Scientist: One arginine on the target, a FadR family transcriptional regulator from Thermus, meets both side chains and backbone of my minibinder.

The target sequence is: MRRTRLANLIAHELETLIQEGVWVPGAYLPPERVLADRFKVSRVSIREALRLLEARGVIEIHPSSGARVRSSTTAVGHLLASRLEGLSLTDLFEFRYIVEPEAAALAARRADKDVLDRLAEILTEQEASLQDVHGFLALDLEFHQLIAVASGNGVLQEMVSALNAGLRETRLRAIKATFDPIRSLEGHRRVLEAILSGDADGARQAMRQHLKEVEASALGAGVPRGGDEGWEGHG

The starting binder is: MHIEIEENENGIEYKVTIDGKTDPFLLRDGKLYAANLFPDGSFDLSELEEFTENEKNFILRFIKKDYARQLRAQ

Backbone model:
């Protein structure tokens, strides 16, 4: 009771400091010992608070490097995610067609090396996970999230993060129904190749085509569309 | 976040709500406790867990800062 409540307040304070720009997206937080000294609390309480921030997607914990601020997650993102829960697959694809091609185009101009390296690692891991639906899904979600991060647009990051969190079950069902890992991986490769070459128009079109292929597979598997069938992107 | 503060015969009662979860705290005789709530929202004083002095100072500073922000936003 006592420790959990303390950890919640510490997590909220750390998130506020991140929002105020004390640590920018991509920056590493101080070590747990330093945070414990600063806040005059135990390292156990700091560790628990960092786990809460990781669960909310505010930070990434790397065993050898520490806690790094993700470029996408705030309290607004969590509120939006709760509002998105249960929305239809049709609404999901309409939103993705509007924003993800443009996020890829921005990423082609703005992505930093660390994000590009992680995108390439995701594709390697997906190739090794062709028989693991849940593993492949987790990497798919991270791929699209990291393209929003690579765009350098904080609003895109928040919206894609909220979409992934709020529509997680809907996305899982769609990917399981359309599980064509080789085609998905090929789509991801075309997107990343365009981003690596700095080809904004190419990245936009590759992402649009990838999304069109994912939607077409979902329709072929009998996954219901809850609305108008008129959303066909340029392909 | 939402903070409710009430002073009464028990001391000063704080209710801190983050993401729809409310954590009650009681300040009494210079000591801060974690408490439970009855279903009607009143404080259950039968099981109190005392915070250390450093933990109390952190929590009270946190509450004071965010409550002041809350009042300005009204």
């Amino acid at each position: 009771m006592r420790r959990t409540r303390l950890a919640n307040l510490i997590a909220h304070e750390l998130e506020t400091l991140i929002q105020e720009g004390v640590w920018v997206p991509g920056a590493y937080l101080p070590p747990e010992r330093v945070l414990a000294d600063r806040f005059k609390v135990s390292r156990v309480s700091i560790r628990e608070a960092l786990r809460l921030l990781e669960a909310r997607g505010v930070i990434e914990i790397h065993p050898s490097s520490g806690a790094r601020v993700r470029s996408s997650t705030t309290a607004v993102g969590h509120l939006l995610a709760s509002r998105l829960e249960g929305l239809s697959l049709t609404d999901l694809f309409e939103f993705r067609y509007i924003v993800e091609p443009e996020a890829a185009a921005l990423a082609a101009r703005r992505a930093d090396k660390d994000v590009l390296d992680r995108l390439a690692e995701i594709l390697t891991e997906q190739e090794a996970s062709l028989q693991d639906v849940h593993g492949f899904l987790a990497l798919d979600l991270e791929f699209h999230q990291l393209i929003a991060v690579a765009s350098g647009n904080g609003v895109l990051q928040e919206m894609v993060s909220a979409l992934n969190a709020g529509l997680r079950e809907t996305r899982l069902r769609a990917i399981k129904a359309t599980f064509d890992p080789i085609r998905s991986l090929e789509g991801h490769r075309r997107v990343l190749e365009a981003i690596l070459s700095g080809d904004a128009d190419g990245a936009r079109q590759a992402m649009r085509q990838h999304l069109k292929e994912v939607e077409a597979s979902a329709l072929g598997a009998g996954v219901p569309r809850g609305g108008d069938e008129g959303w066909e992107g340029h392909g | 976040m939402h903070i409710e503060i009430e002073e009464n015969e028990n001391g000063i009662e704080y209710k801190v709500t983050i993401d729809g979860k409310t954590d009650p705290f009681l300040l009494r005789d210079g000591k801060l406790y974690a408490a439970n709530l009855f279903p009607d929202g009143s404080f259950d004083l039968s099981e109190l867990e005392e915070f250390t002095e450093n933990e109390k100072n952190f929590i009270l500073r946190f509450i004071k800062k965010d409550y002041a922000r809350q009042l300005r936003a009204q």

What surrounds that arginine?

Colleague: That is target Arg5, held against the binder's third and fourth strands. Nearby, the binder's helix covers target Leu6, Leu9, Ile10 and Phe39, a hydrophobic patch bordered by Arg2, His12 and Glu13. All structures and outcomes here are computed, with no experimental check.

Scientist: Would mutating binder Val16 to Trp and Ile18 to Asp strengthen its grip?

Colleague: No, the predicted grip is far weaker. On the second strand, Val16 grazes target Leu9 and Ile18 rests against target His12. The variant cannot be placed reliably, so crowding by tryptophan or the cost of burying aspartate are only guesses.

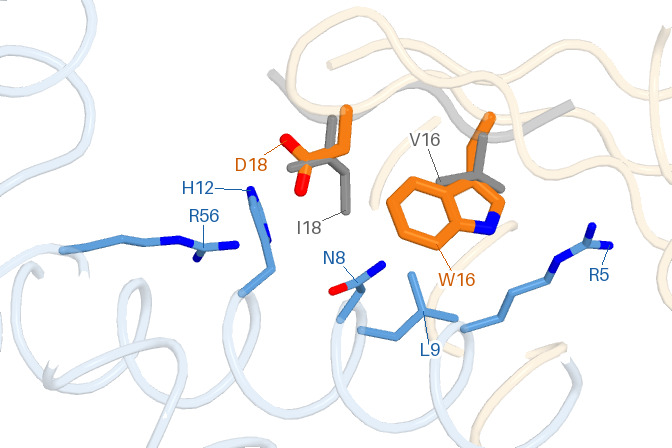
Val16 to Trp and Ile18 to Asp, overlaid on the earlier pose, with old side chains gray, new ones orange, and target Arg5, Asn8, Leu9, His12 and Arg56 blue. The close-ups each come from a single predicted structure, whose polar contacts are dashed; a bond that most other predictions lack is treated as absent in the text.

Scientist: Were the binder to carry Glu6 to Asp and Val16 to Ile, how would it fare?

Colleague: Likely better, and this becomes the reference, the design that subsequent mutations build on. Isoleucine's extra carbon turns a glancing touch on target Leu9 into real packing. Position 6, on the first strand, has no stable target contact either way, so Ile16 is the likelier cause, though it isn't isolated.

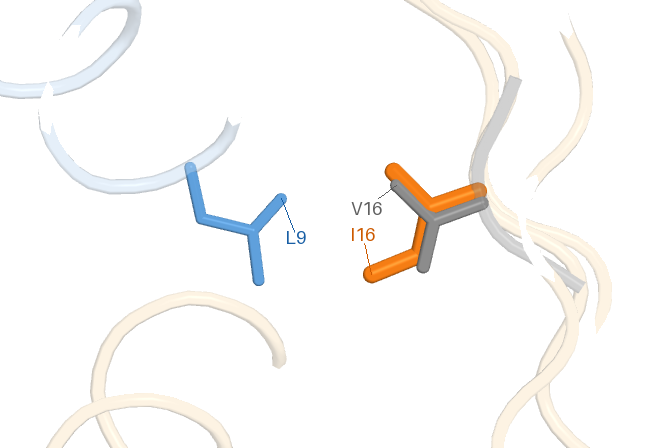
Val16 to Ile beside target Leu9.

Scientist: Would ordering Ala34 to Met with Phe58 to Trp give me a better binder?

Colleague: No, a far worse one is predicted. On the fourth strand, Met34 keeps alanine's contacts with target Met1, Arg2 and Arg5. On the helix, Trp58 still covers the hydrophobic patch, adding target Glu13 and a hydrogen bond to the target's Phe39 backbone. Binder Glu49 leaves target Met1 and trades its bond to the target's Arg2 backbone for a salt bridge. The added bulk may distort the fit.

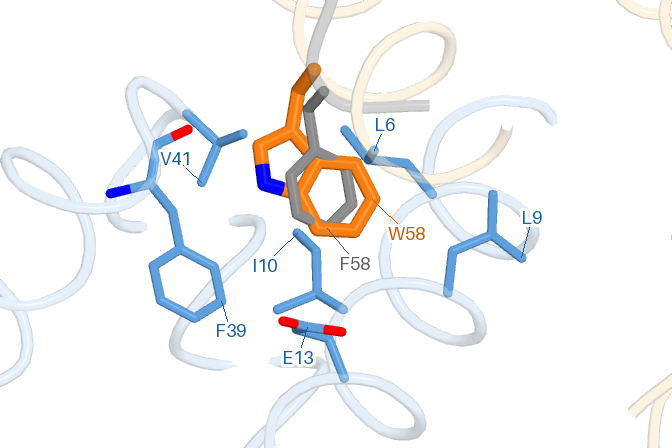
Phe58 to Trp among target Leu6, Leu9, Ile10, Glu13, Phe39 and Val41.

Scientist: Would Asp23 to Glu with Ala34 to Leu tighten the grip?

Colleague: No, it loosens greatly in the prediction. Glu23, on the third strand, keeps the salt bridge to target Arg5 but drops the hydrogen bond to target Asn8. Leu34 retains alanine's partners, while binder Pro24 and Phe25 lose hold of Arg5. Either longer side chain could be displacing that arginine.

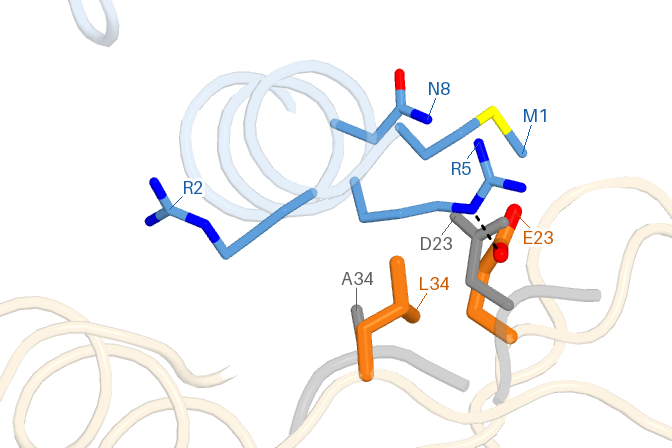
Asp23 to Glu and Ala34 to Leu with target Met1, Arg2, Arg5 and Asn8.

Scientist: How would Ile16 to Met fare?

Colleague: Likely far worse than the reference. Methionine still lies against target Leu9, but binder Asn36 loses its hydrogen bond to target Arg5. Branched isoleucine may brace the strand better than flexible methionine does.

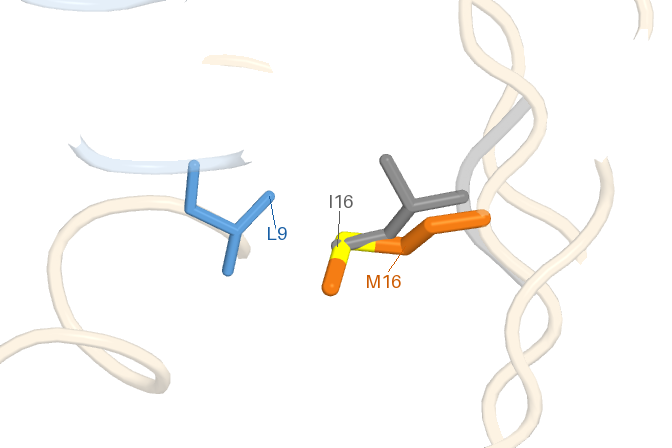
Ile16 to Met beside target Leu9.

Scientist: Would ordering Glu50 to Asp with Ile59 to Met improve on what I have?

Colleague: No, expect a far worse binder, with no dependable pose. In the reference, the loop residue Glu50 only brushes target Arg2, whereas the helix's Ile59 nestles against target Leu6 and Leu9. Disturbing that packing is a plausible cause, but the mutations aren't separated.

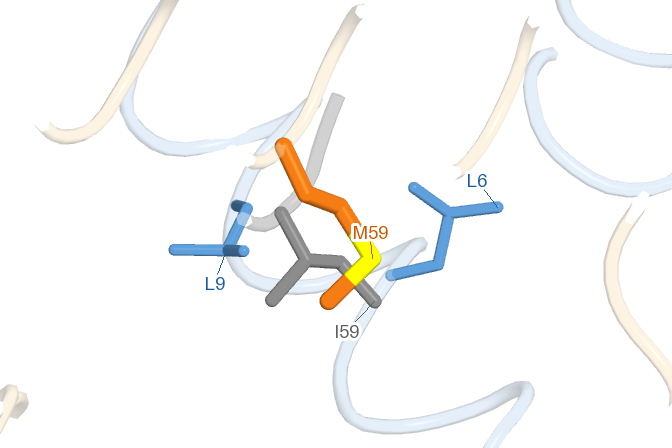
Ile59 to Met with target Leu6 and Leu9.

Scientist: Would Pro24 to Gly with Asn54 to Asp strengthen binding?

Colleague: Yes, predicted binding strengthens, and both enter the reference. Gly24 gives up proline's packing against target Arg5 but keeps the backbone hydrogen bond. Helix position 54 leans on target Lys40 before and after. A freer backbone or an acid near lysine might help, though the contacts don't settle it.

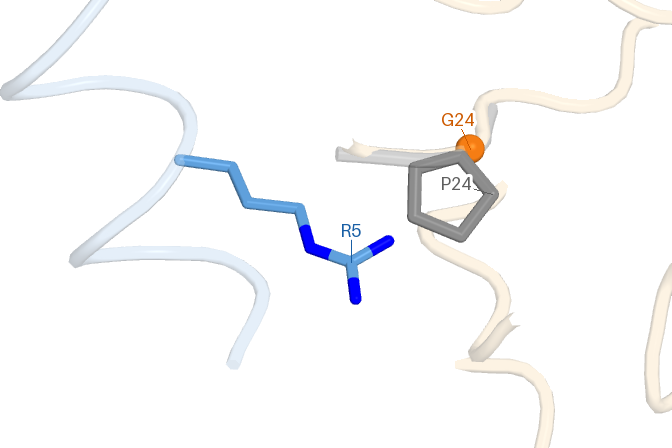
Pro24 to Gly beside target Arg5.

Scientist: Were it to carry Gly24 to Trp and Arg61 to Tyr, how would it compare?

Colleague: Likely far worse. Trp24 preserves the backbone bond to target Arg5, and helix position 61 loses only a faint touch on target Phe39. Those contacts don't explain so large a drop.

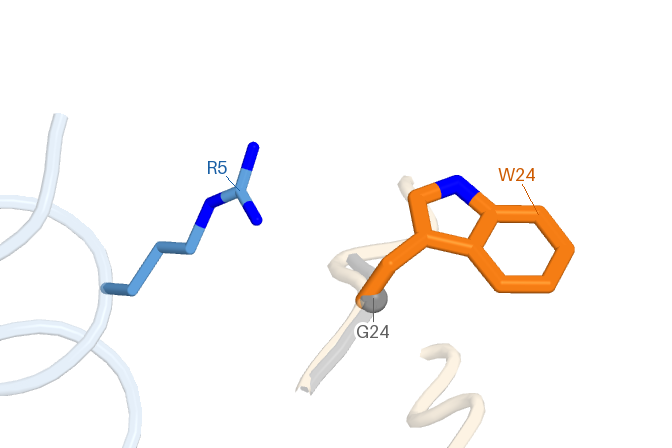
Gly24 to Trp beside target Arg5.

Scientist: Would ordering Asp66 to Asn get me a better binder?

Colleague: Yes, a better one is predicted, and it becomes the reference. Asp66, on the helix, puts a negative charge close to target Glu13. Neutral, similarly sized asparagine lightly touches target His12 and Glu13, so the gain probably comes from relieving repulsion.

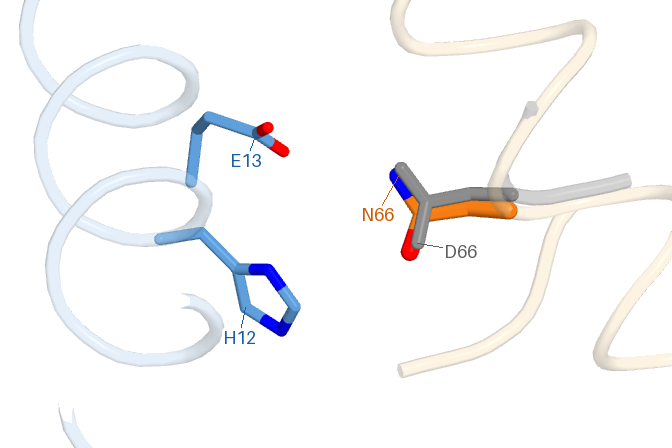
Asp66 to Asn near target His12 and Glu13.

Scientist: Would Phe51 to Ala with Arg69 to Met firm up the grip?

Colleague: No, the modelled grip weakens sharply. The loop's Phe51 lies against target Arg2, whereas alanine merely skims target Met1. On the helix, Met69 forfeits a salt bridge to target Glu20. Other binder residues gain contact with target Met1, while Gly24 and Phe25 release target Arg5, suggesting a shifted interface. Either mutation could be responsible.

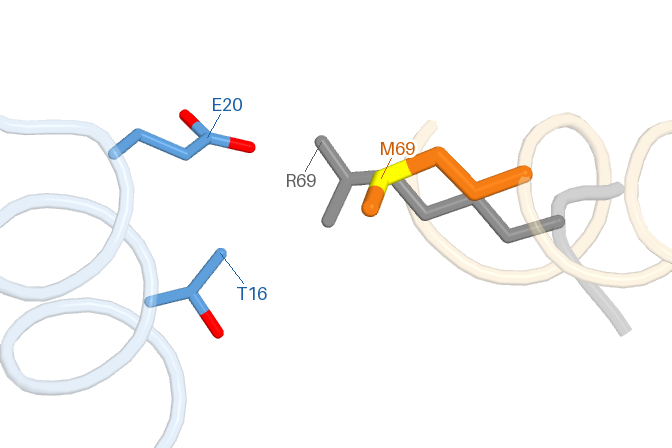
Arg69 to Met near target Thr16 and Glu20.

Scientist: How would a variant with Ile18 to Gln and Phe51 to Gln fare?

Colleague: Likely far worse than the reference. Gln18 replaces packing on target His12 with glancing contacts there and at target Asn8 and Leu9. Gln51 loses target Arg2, as does binder Ala34. Polar glutamine seems a poor substitute for a hydrophobic surface at one or both positions.

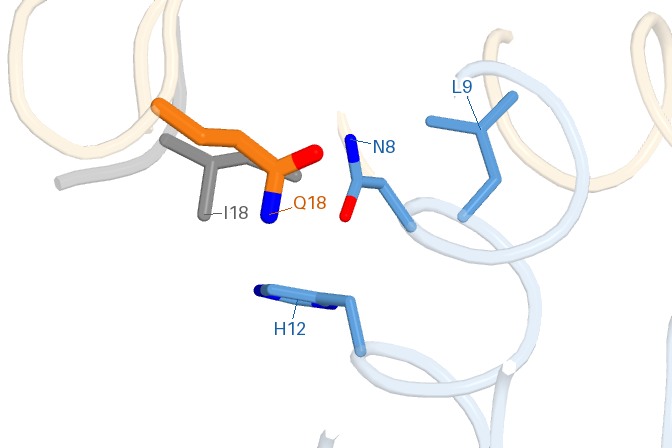
Ile18 to Gln with target Asn8, Leu9 and His12.

Scientist: Would ordering Ile16 to Val with Asn66 to Asp give me something better?

Colleague: No, something far worse is predicted. These reversions loosen the contact with target Leu9 and put an acid back beside target Glu13, which fits the earlier readings of both positions.

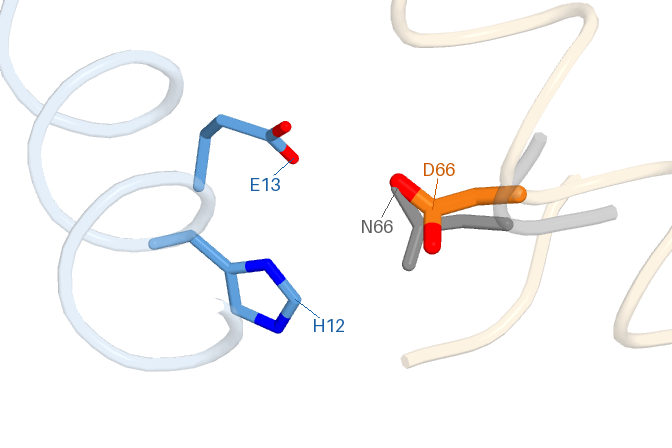
Asn66 to Asp near target His12 and Glu13.

Scientist: Would Glu55 to Gln strengthen the hold?

Colleague: No, the computed hold is much weaker. This helix position still touches target Leu6 but loses its salt bridge to target Arg2. Since glutamine has nearly the same shape, the charge appears to be what matters.

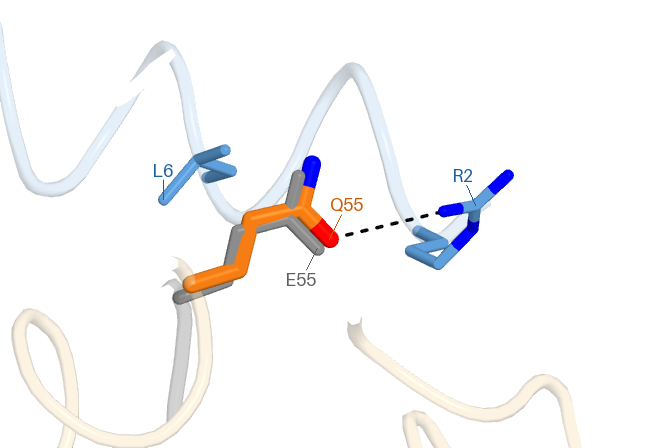
Glu55 to Gln with target Arg2 and Leu6.

Scientist: Were the binder to carry Met1 to Leu and Ala34 to Tyr, how would it do?

Colleague: Likely worse. At the binder's tip, Leu1 meets target His12 as methionine does. Tyr34 loses target Met1, and the backbones of binder Gly24 and Ala35 stop bonding to target Arg5. The ring may crowd the arginine, although its effect isn't isolated.

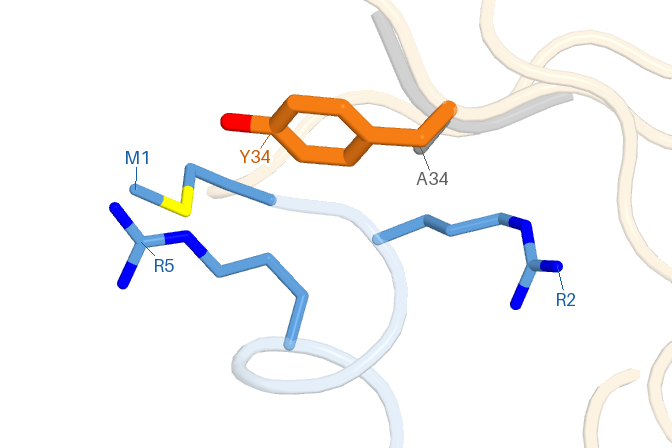
Ala34 to Tyr with target Met1, Arg2 and Arg5.

Scientist: Would ordering Gly24 to Tyr give me a better binder?

Colleague: No, an equivalent one is expected, so glycine stays. The backbone bond to target Arg5 persists, needing no particular side chain. A large ring can apparently fit here, so bulk alone is a doubtful explanation for the Trp24 variant.

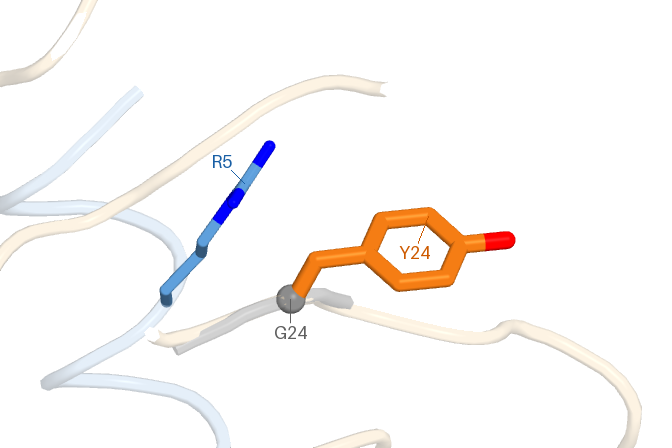
Gly24 to Tyr beside target Arg5.

Scientist: Would Asp23 to Gln with Phe62 to Val improve the grip?

Colleague: No, it weakens the predicted grip. Gln23 still touches target Arg5 but lacks the salt bridge. The helix's Phe62 spans target Leu9, His12 and Glu13, while valine scarcely reaches Leu9 and Glu13. Lost charge and lost coverage could both contribute.

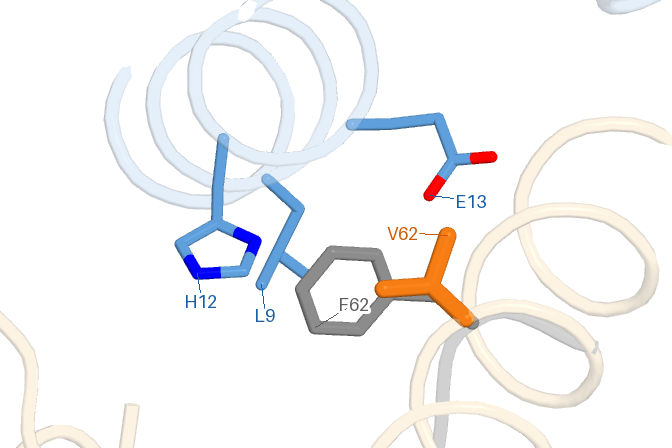
Phe62 to Val with target Leu9, His12 and Glu13.

Scientist: How would Asp54 to Asn compare?

Colleague: Likely on par with the reference, which keeps aspartate. Both rest against target Lys40, so the charge seems dispensable. That points to Pro24 to Gly as the source of the earlier paired gain.

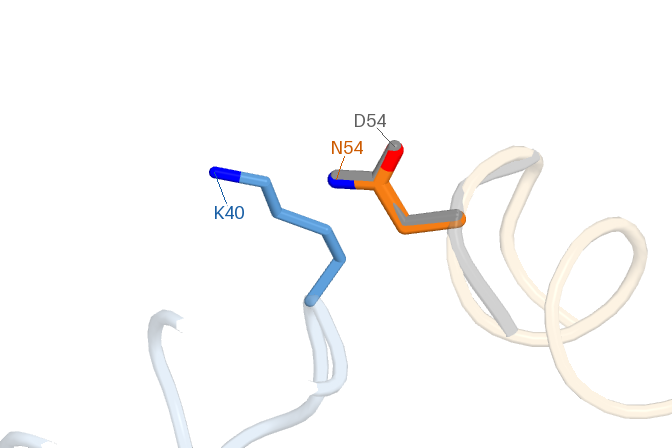
Asp54 to Asn beside target Lys40.

Scientist: Which design comes out best?

Colleague: The one carrying Glu6 to Asp, Val16 to Ile, Pro24 to Gly, Asn54 to Asp and Asp66 to Asn. It is predicted to be far better than the start, with a confidently modelled interface.

Its sequence is: MHIEIDENENGIEYKITIDGKTDGFLLRDGKLYAANLFPDGSFDLSELEEFTEDEKNFILRFIKKNYARQLRAQ

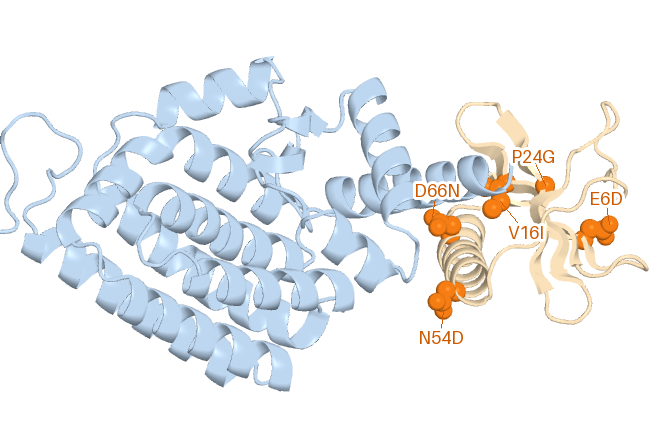
The final complex, with the target pale blue, the binder pale orange and side chains that differ from the start as orange spheres.

Scientist: So what does this target want from a binder?

Colleague: The predictions favor closely fitted hydrophobic side chains: binder Ile16, Phe58, Ile59 and Phe62 around target Leu9, Ile18 against target His12, and Phe51 against target Arg2. They favor complementary charges around these, most clearly binder Glu55 with target Arg2. Binder Asp23, Lys65 and Arg69 likewise pair with target Arg5, Glu13 and Glu20, respectively. Target Arg5 also takes backbone bonds from binder Ala35 and position 24, where glycine and tyrosine both serve.

On the binder, they disfavor an acid at 66, methionine at 16 and loss of the charge at 55. Paired mutations also caution, less conclusively, against enlarging Ala34 or Phe58, shrinking Phe51 or Phe62, and making position 18 polar.